User: The target is a bacterial VOC family protein, or possibly one domain of it.

Target sequence: MQRVTGIGGIFFKCADPARMREWYDRHLGIVSHPEAGAIFEWQPTGSSGPMAAPPRESANSENDTAADSGSATIRSRSINKGFTIWSPFAQDTQYFNPSKSGFMINFRVRQLEELLVTLRAEGVTIVGEMETYEYGKFAWILDPEQNKIELWEPNDAAFDQMTGQRNPMS

Starting minibinder, 79 residues: MSEEEREKRELLEFLRRIRRELEEIMSEGKIIENYPLLGGMLTRMLKRYEERFGPDEDDEVVQEFYRLFEIIRRFRRRR

Folding the sequences together gives this model.
Amino acid sequence: MQRVTGIGGIFFKCADPARMREWYDRHLGIVSHPEAGAIFEWQPTGSSGPMAAPPRESANSENDTAADSGSATIRSRSINKGFTIWSPFAQDTQYFNPSKSGFMINFRVRQLEELLVTLRAEGVTIVGEMETYEYGKFAWILDPEQNKIELWEPNDAAFDQMTGQRNPMS
Amino acid sequence: MSEEEREKRELLEFLRRIRRELEEIMSEGKIIENYPLLGGMLTRMLKRYEERFGPDEDDEVVQEFYRLFEIIRRFRRRR
Repeated sequence: MQRVTGIGGIFFKCADPARMREWYDRHLGIVSHPEAGAIFEWQPTGSSGPMAAPPRESANSENDTAADSGSATIRSRSINKGFTIWSPFAQDTQYFNPSKSGFMINFRVRQLEELLVTLRAEGVTIVGEMETYEYGKFAWILDPEQNKIELWEPNDAAFDQMTGQRNPMS
Repeated sequence: MSEEEREKRELLEFLRRIRRELEEIMSEGKIIENYPLLGGMLTRMLKRYEERFGPDEDDEVVQEFYRLFEIIRRFRRRR
């Protein structure tokens, strides 16, 4: 029997939560409320849940579907079929440096190169150089309290494109 | 070529590009520090593949997945 079915939330301590919410909204587009946090919808078992930010008049997601996007996978949208990794690291890992925090959050992002140009212009500290692999692009930044953040632009895997699953937003 | 064979070939090519990339990193004496993200991605992809095509130890694609997992284990063990 599966006792844990997923991550329900991430909570961390900080010195100034209101400033942190504003910073994350401003630089990463993460809109949150003090009483509810930020909601990232995923494809939970048997649920279609409300969207965090419904598009107005939905400038129509159909507009994104140029026929050359490929097969029927356009309908299922990879965002709705993403995944999250939970993994402990050894205490002596240097991967979280220069942060002294015992955690590092990986956020999925779009257009990582363009995002990094914007973040640099906005005065956000970028740690190291962007790394590009077949499975995605990675970069690291610091928030106002020196927590390290990993930014990941995934590469669409051929296997995800082979599934013709319906978009769960119906 | 069938659509199924095309899908398998495209996935195999993707996995082999990843393997070549990892082998190059190792040859430079480096590791991928976020290897759990890669390991999780590959595990999910293999699960979906086997749900679609059945488990088969002789399947060339399945063999490539396991070859990648072996490399990832070496990243975990490097000190």

Where does the binder sit?

Expert: Its first helix lies along target Y133 and E134, the following loop reaches target Y95, and its second helix covers an aromatic surface that includes target F83, Y135 and F159. All structures and binding changes here are computed, with nothing measured in a lab.

User: Call the best design so far the baseline. Does R17M/L38W make it a weaker binder?

Expert: Yes, it is predicted to be much weaker. In the baseline, R17 on the first helix forms a salt bridge with target E134, and L38 on the second rests against target Y135. The variant has no reliable pose. Losing the charge pair or crowding Y135 with tryptophan could each be responsible. Both swaps are dropped.

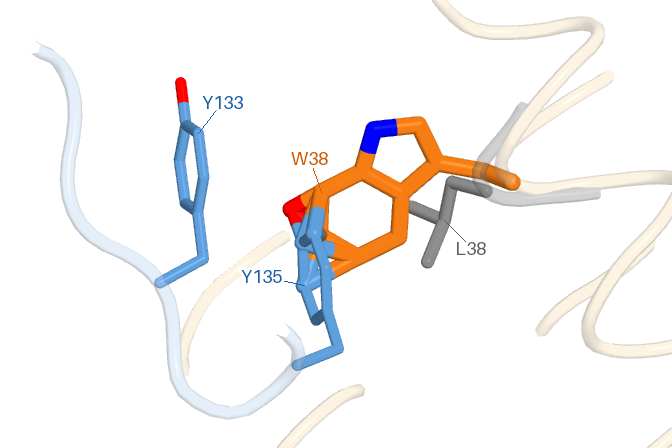
L38W near target Y133 and Y135, with the old side chain in gray, the new one in orange and target residues in blue. The close-ups each come from a single predicted structure, whose polar contacts are dashed; the text goes by what most predictions agree on, which may be fewer bonds.

User: Tell me if F14Y/N34H compromises binding.

Expert: It doesn't; predicted binding strengthens greatly, and this becomes the baseline. On the first helix, Y14 keeps the contact with target E134 and adds A158. In the loop, N34 hydrogen-bonds to target Y95 and E150, whereas H34 nestles against Y133, Y135 and F138 and hydrogen-bonds to Y135. Binder I18 also gains target Y135. A small polar ring plausibly suits this aromatic cluster, though the two swaps share the credit.

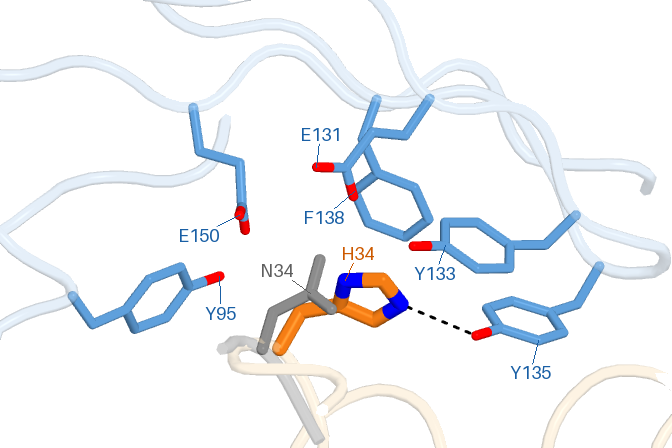
N34H among target Y95, Y133, Y135, F138 and E150.

User: How would binding shift with L22M/I25T?

Expert: It would likely weaken, so the baseline stays. On the first helix, L22 only grazes target Y135, while I25 leans on target Y133. Neither replacement holds a steady contact. The pose moves, with binder R52 gaining a hydrogen bond to the backbone of target M162 and binder R79 losing its salt bridge to target D92. Threonine may be too small and polar to cover Y133.

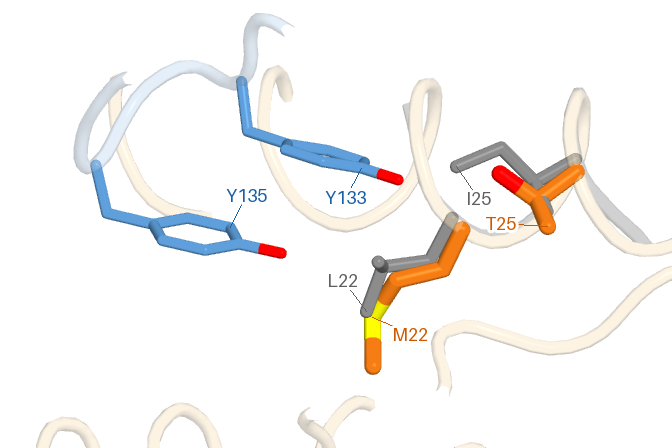
L22M/I25T beside target Y133 and Y135.

User: Would R48H/F53V be a step backward?

Expert: No, in the predictions it is more like standing still, and it isn't kept. Both positions are on the second helix. The pose shifts, and H48 touches target T163 where R48 touches F159, so one contact may simply replace another. Position 53 has no lasting target contact with either side chain.

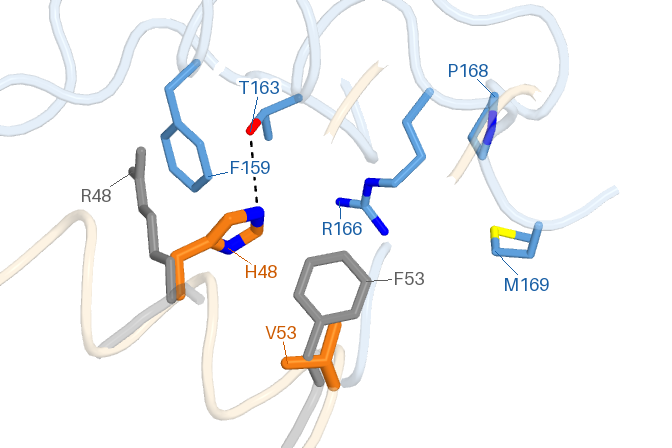
R48H/F53V with target F159, T163 and nearby residues.

User: Is E21Q/R44V an upgrade over the baseline?

Expert: Yes, it's a predicted upgrade, and both swaps carry forward. E21 on the first helix puts a negative charge near target E134. Neutral Q21 removes that likely repulsion and hydrogen-bonds to the backbone of target T132 as well as E134. On the second helix, V44 gives up arginine's hydrogen bond to the backbone of target K81 but touches both F83 and F159. The pose adjusts, bringing binder M45 against target M162. Either swap could supply the gain.

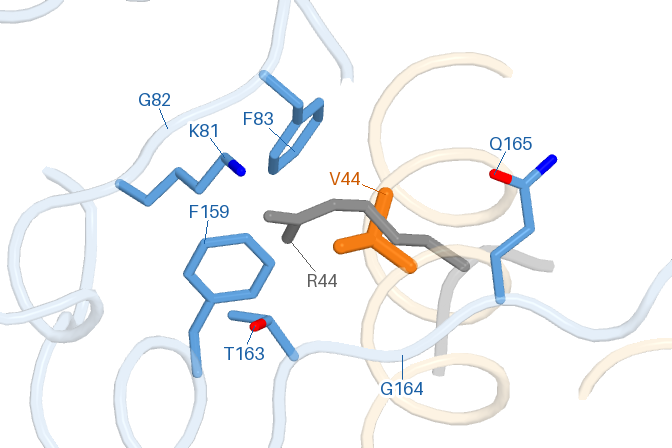
R44V near target K81, F83 and F159.

User: Where does Q21F/E33L stand relative to the baseline?

Expert: Far behind it in predicted binding, so it is discarded. F21 still touches target Y133, but its ring cannot make glutamine's hydrogen bonds to the backbone of target T132 and E134. Binder I25 also loses target Y133. In the loop, L33 meets target Y95 just as glutamate does. The contacts point toward position 21, without isolating it.

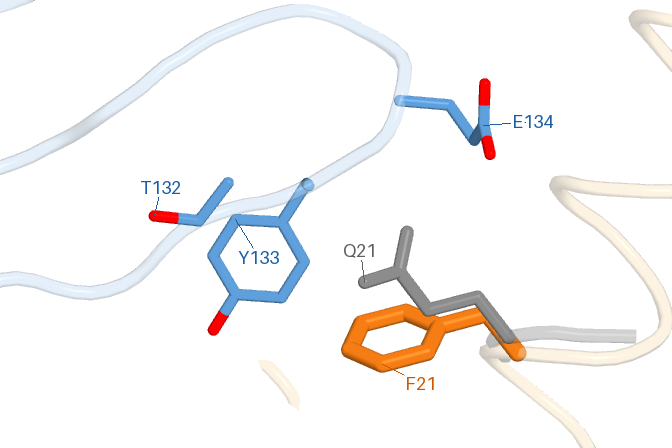
Q21F beside target T132, Y133 and E134.

User: Does R48A weaken the binder?

Expert: No, it is actually predicted to strengthen it, making a new baseline. On the second helix, R48 touches target T163, while A48 meets both M162 and T163. Nearby contacts rearrange: binder Y35 gains target F89, binder M45 trades target M162 for A158, and binder V44 leaves target F83. This swap stands alone, so the gain is its own, probably because a short side chain lets the helices settle together.

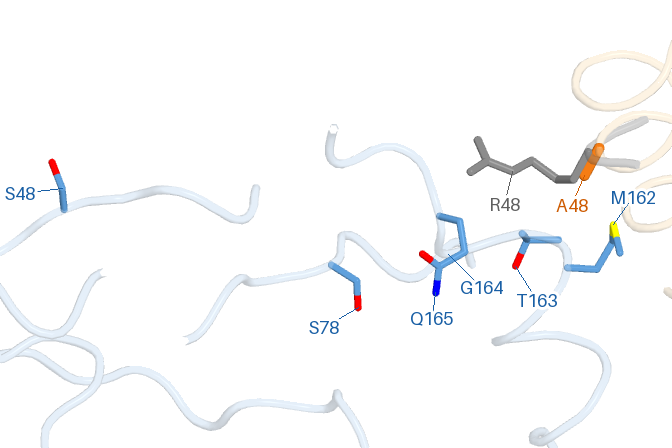
R48A next to target M162 and T163.

User: Tell me whether G40Y/R52N compromises binding.

Expert: Yes, predicted binding is badly compromised, and neither swap stays. On the second helix, G40 scarcely reaches target F83 and I85, while Y40 presses against both. N52 loses arginine's hydrogen bond to the backbone of target Q161. Binder M45 regains target M162, but binder Y35, F53 and Q21 lose links to target F89, M162 and the E134 backbone, respectively. Tyrosine may wedge the surfaces apart, though the shortening at 52 could also matter.

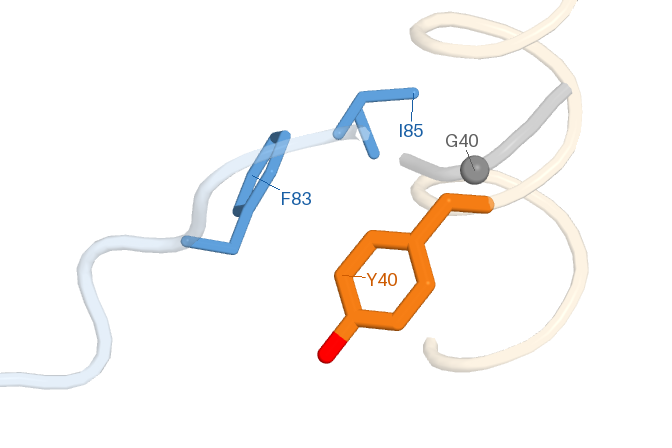
G40Y facing target F83 and I85.

User: How would binding shift if the binder took on Y14A/I18V?

Expert: It would probably weaken, leaving the baseline in place. Both swaps trim the first helix. A14 loses tyrosine's contacts with target E134 and A158, while V18 retains isoleucine's with E134 and Y135. The pose shifts, and although binder V44 regains target F83, the second helix loses contacts with target A158, F159 and M162. The tyrosine may help brace the binder in position.

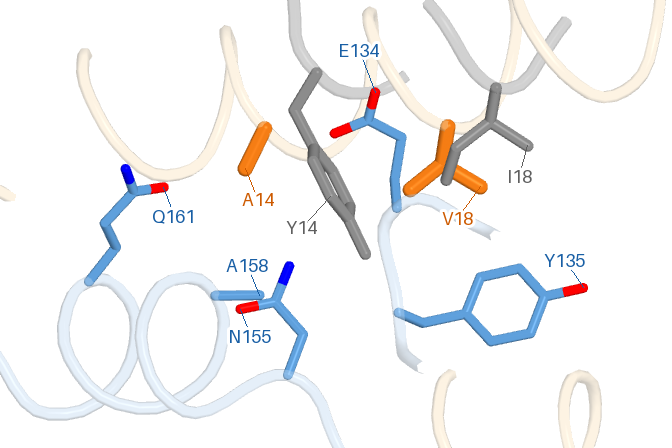
Y14A/I18V near target E134, Y135 and A158.

User: Would E7Q/H34F be a step backward?

Expert: Yes, a large one in the predictions, so it is set aside. Position 7, early in the first helix, only brushes target Q161 either way. In the loop, F34 touches target Y95, Y133 and Y135, but lacks histidine's contact with F138 and hydrogen bond to Y135. Binder Y35 also loses target F89. This suggests that an aromatic ring alone is not enough at 34.

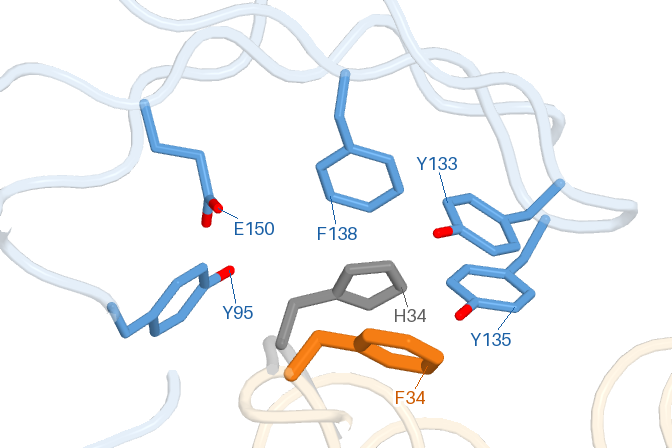
H34F among target Y95, Y133, Y135 and F138.

User: Is I25M/Y49M an upgrade?

Expert: No, it's a sideways move in predicted binding, and the baseline holds. M25 still covers target Y133, and M49 on the second helix still meets target M162. Methionine seems to supply enough nonpolar surface in both places. Binder Q21 loses its hydrogen bond to the backbone of target E134, so that bond alone appears dispensable.

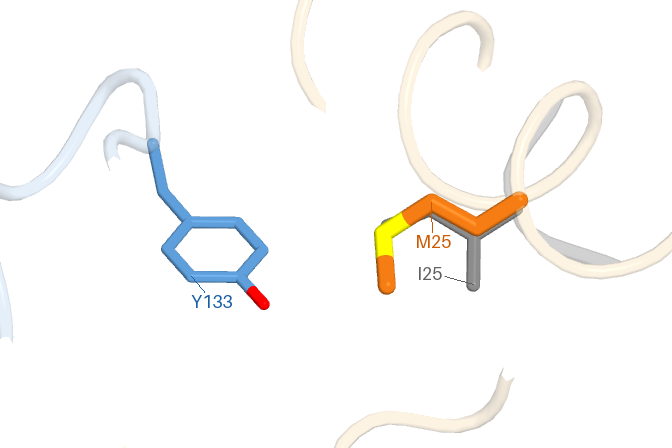
I25M against target Y133.

User: Where does the I32H variant stand against the baseline?

Expert: Behind it in predicted binding, so isoleucine stays. This loop residue rests on target Y133. Histidine keeps that contact and adds a hydrogen bond to target Y135, so the contacts don't explain the decline. Perhaps partly burying a polar ring costs more than the bond repays.

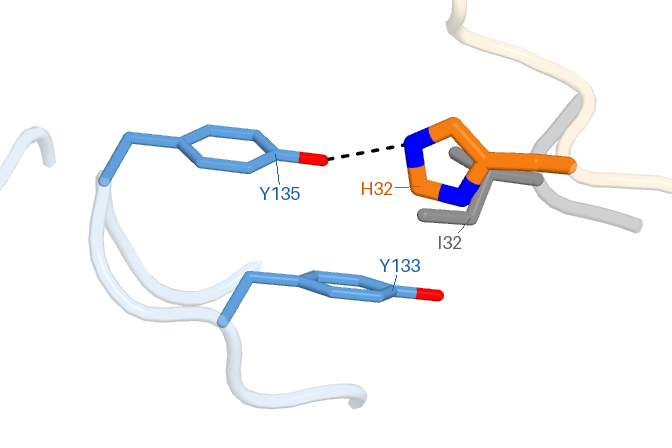
I32H beside target Y133 and Y135.

User: Does E33R make this a weaker binder?

Expert: Not weaker, just about equivalent in the predictions, and it isn't adopted. Arginine lies against target Y95 as glutamate does, while bringing a positive charge near target K148. Since reversing the charge matters so little, this loop contact probably relies on the side chain's carbon stem.

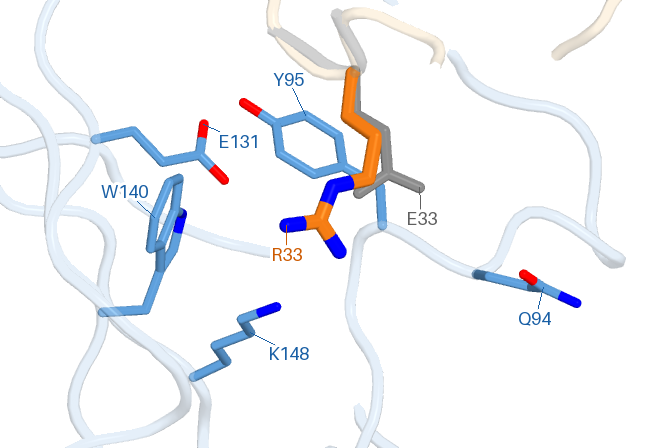
E33R near target Y95 and K148.

User: Tell me if I18V/A48R compromises binding.

Expert: Yes, binding is predicted to suffer, and the baseline is unchanged. V18 keeps the contacts with target E134 and Y135. R48 keeps target T163, but loses alanine's contact with M162 and lies against the similarly charged K81. Binder Y35, F53 and R79 lose target F89, M162 and D92, respectively. This fits the earlier benefit of removing that arginine, though valine may contribute.

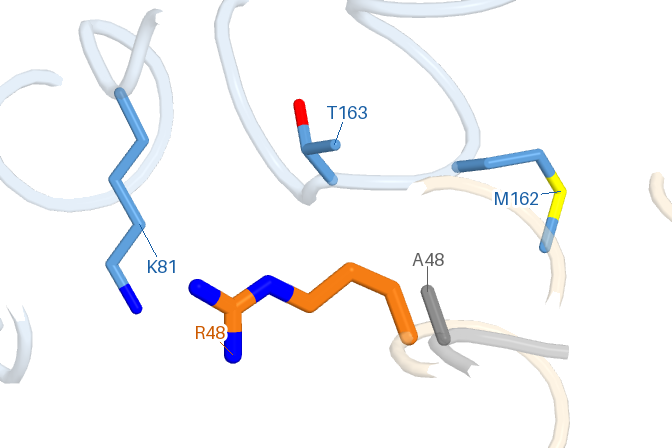
A48R with target K81, M162 and T163.

User: How would binding shift with M41L/R52M?

Expert: It would likely weaken, so neither swap is kept. In the middle of the second helix, L41 touches the same target rings as methionine: F83, Y135 and F159. M52 cannot make arginine's hydrogen bond to the backbone of target Q161. Binder F53 loses target M162, while binder V44 regains target F83. The missing bond is a plausible cause, but branched leucine could also fit less well.

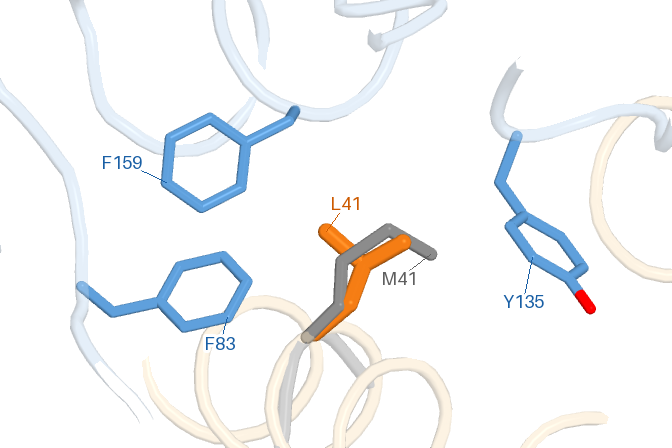
M41L among target F83, Y135 and F159, with the old binder laid onto the new pose.

User: Would E33M be a step backward?

Expert: No, predicted binding stands about still, and so does the baseline. Methionine takes over glutamate's contact with target Y95. Negative, positive and neutral side chains all fare similarly here, supporting the idea that charge counts for little.

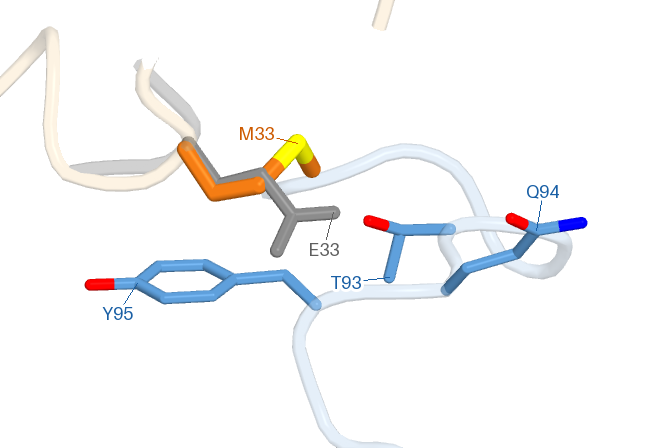
E33M beside target Q94 and Y95.

User: Is I18K/H34Y an upgrade over the baseline?

Expert: No, it's a steep predicted downgrade and is dropped. In the baseline, I18 lies against target E134 and Y135, and H34 fits among target Y133, Y135 and F138. The variant gives no trustworthy pose, so its contacts can't be read. Lysine may bring charge into a sheltered spot, or tyrosine may be too large for the histidine's place.

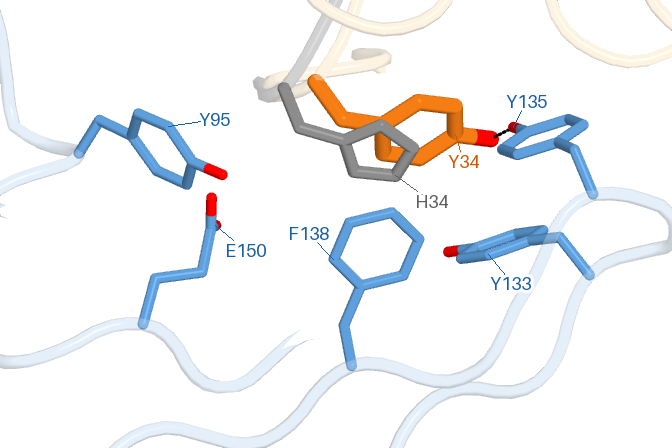
H34Y with target Y95, Y133, Y135 and F138.

User: Where does E7D stand relative to the baseline?

Expert: Level with it in predicted binding, so it isn't carried forward. Glutamate only skims target Q161, while the shorter aspartate hydrogen-bonds to it. Binder R79 meanwhile loses its salt bridge with target D92. These changes may cancel, or both may be too peripheral to matter.

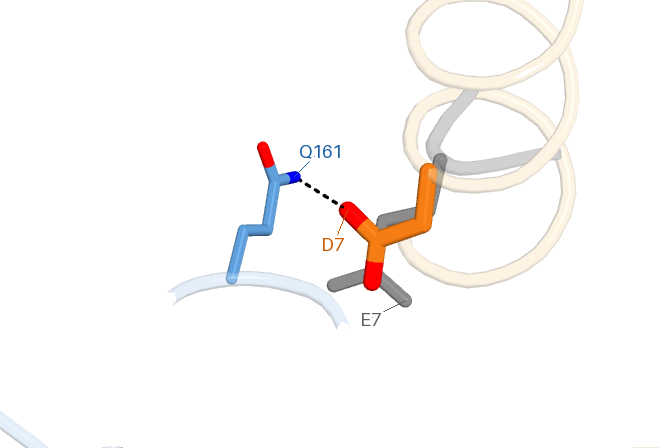
E7D next to target Q161.

User: Which design is best overall?

Expert: The one carrying F14Y/E21Q/N34H/R44V/R48A. It is predicted to bind far better than the start, with a confidently modelled interface.

Final sequence: MSEEEREKRELLEYLRRIRRQLEEIMSEGKIIEHYPLLGGMLTVMLKAYEERFGPDEDDEVVQEFYRLFEIIRRFRRRR

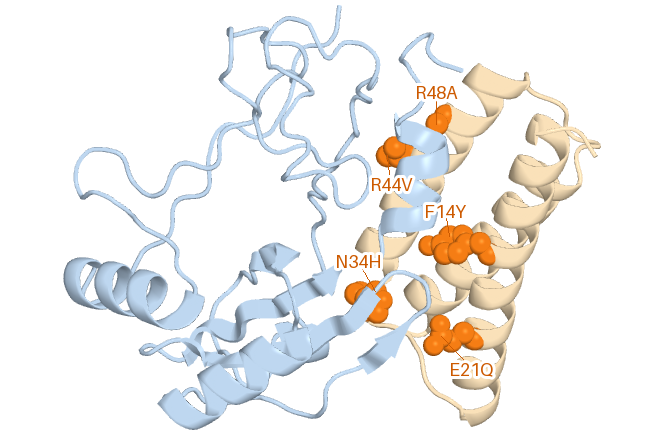
The final complex, with the target in pale blue, the binder in pale orange and side chains that differ from the start as orange spheres.

User: What does this target want from a binder?

Expert: The predictions favor nonpolar cover for its aromatic rings, with a few well-placed polar groups. Along target T132 to Y135, that means binder Y14, a positive R17, a nonpolar I18, a neutral hydrogen-bonding Q21, and isoleucine or methionine at 25. In the loop, they favor isoleucine over histidine at 32 and a compact polar histidine at 34, while 33 tolerates varied charge.

On the second helix, binder L37, L38, M41, V44 and M45 cover the target surface formed by F83, Y135, F138, W152 and F159. The predictions favor a small alanine at 48 against target M162 and T163, and arginine at 52 to reach the backbone of target Q161.

They disfavor large rings at binder 21, 34, 38 and 40, lysine at 18, trimming 14 or 25, and like charges facing target E134 or K81. Most of these preferences are inferred from paired swaps, so the firmest are those tested alone, at 32, 33 and 48.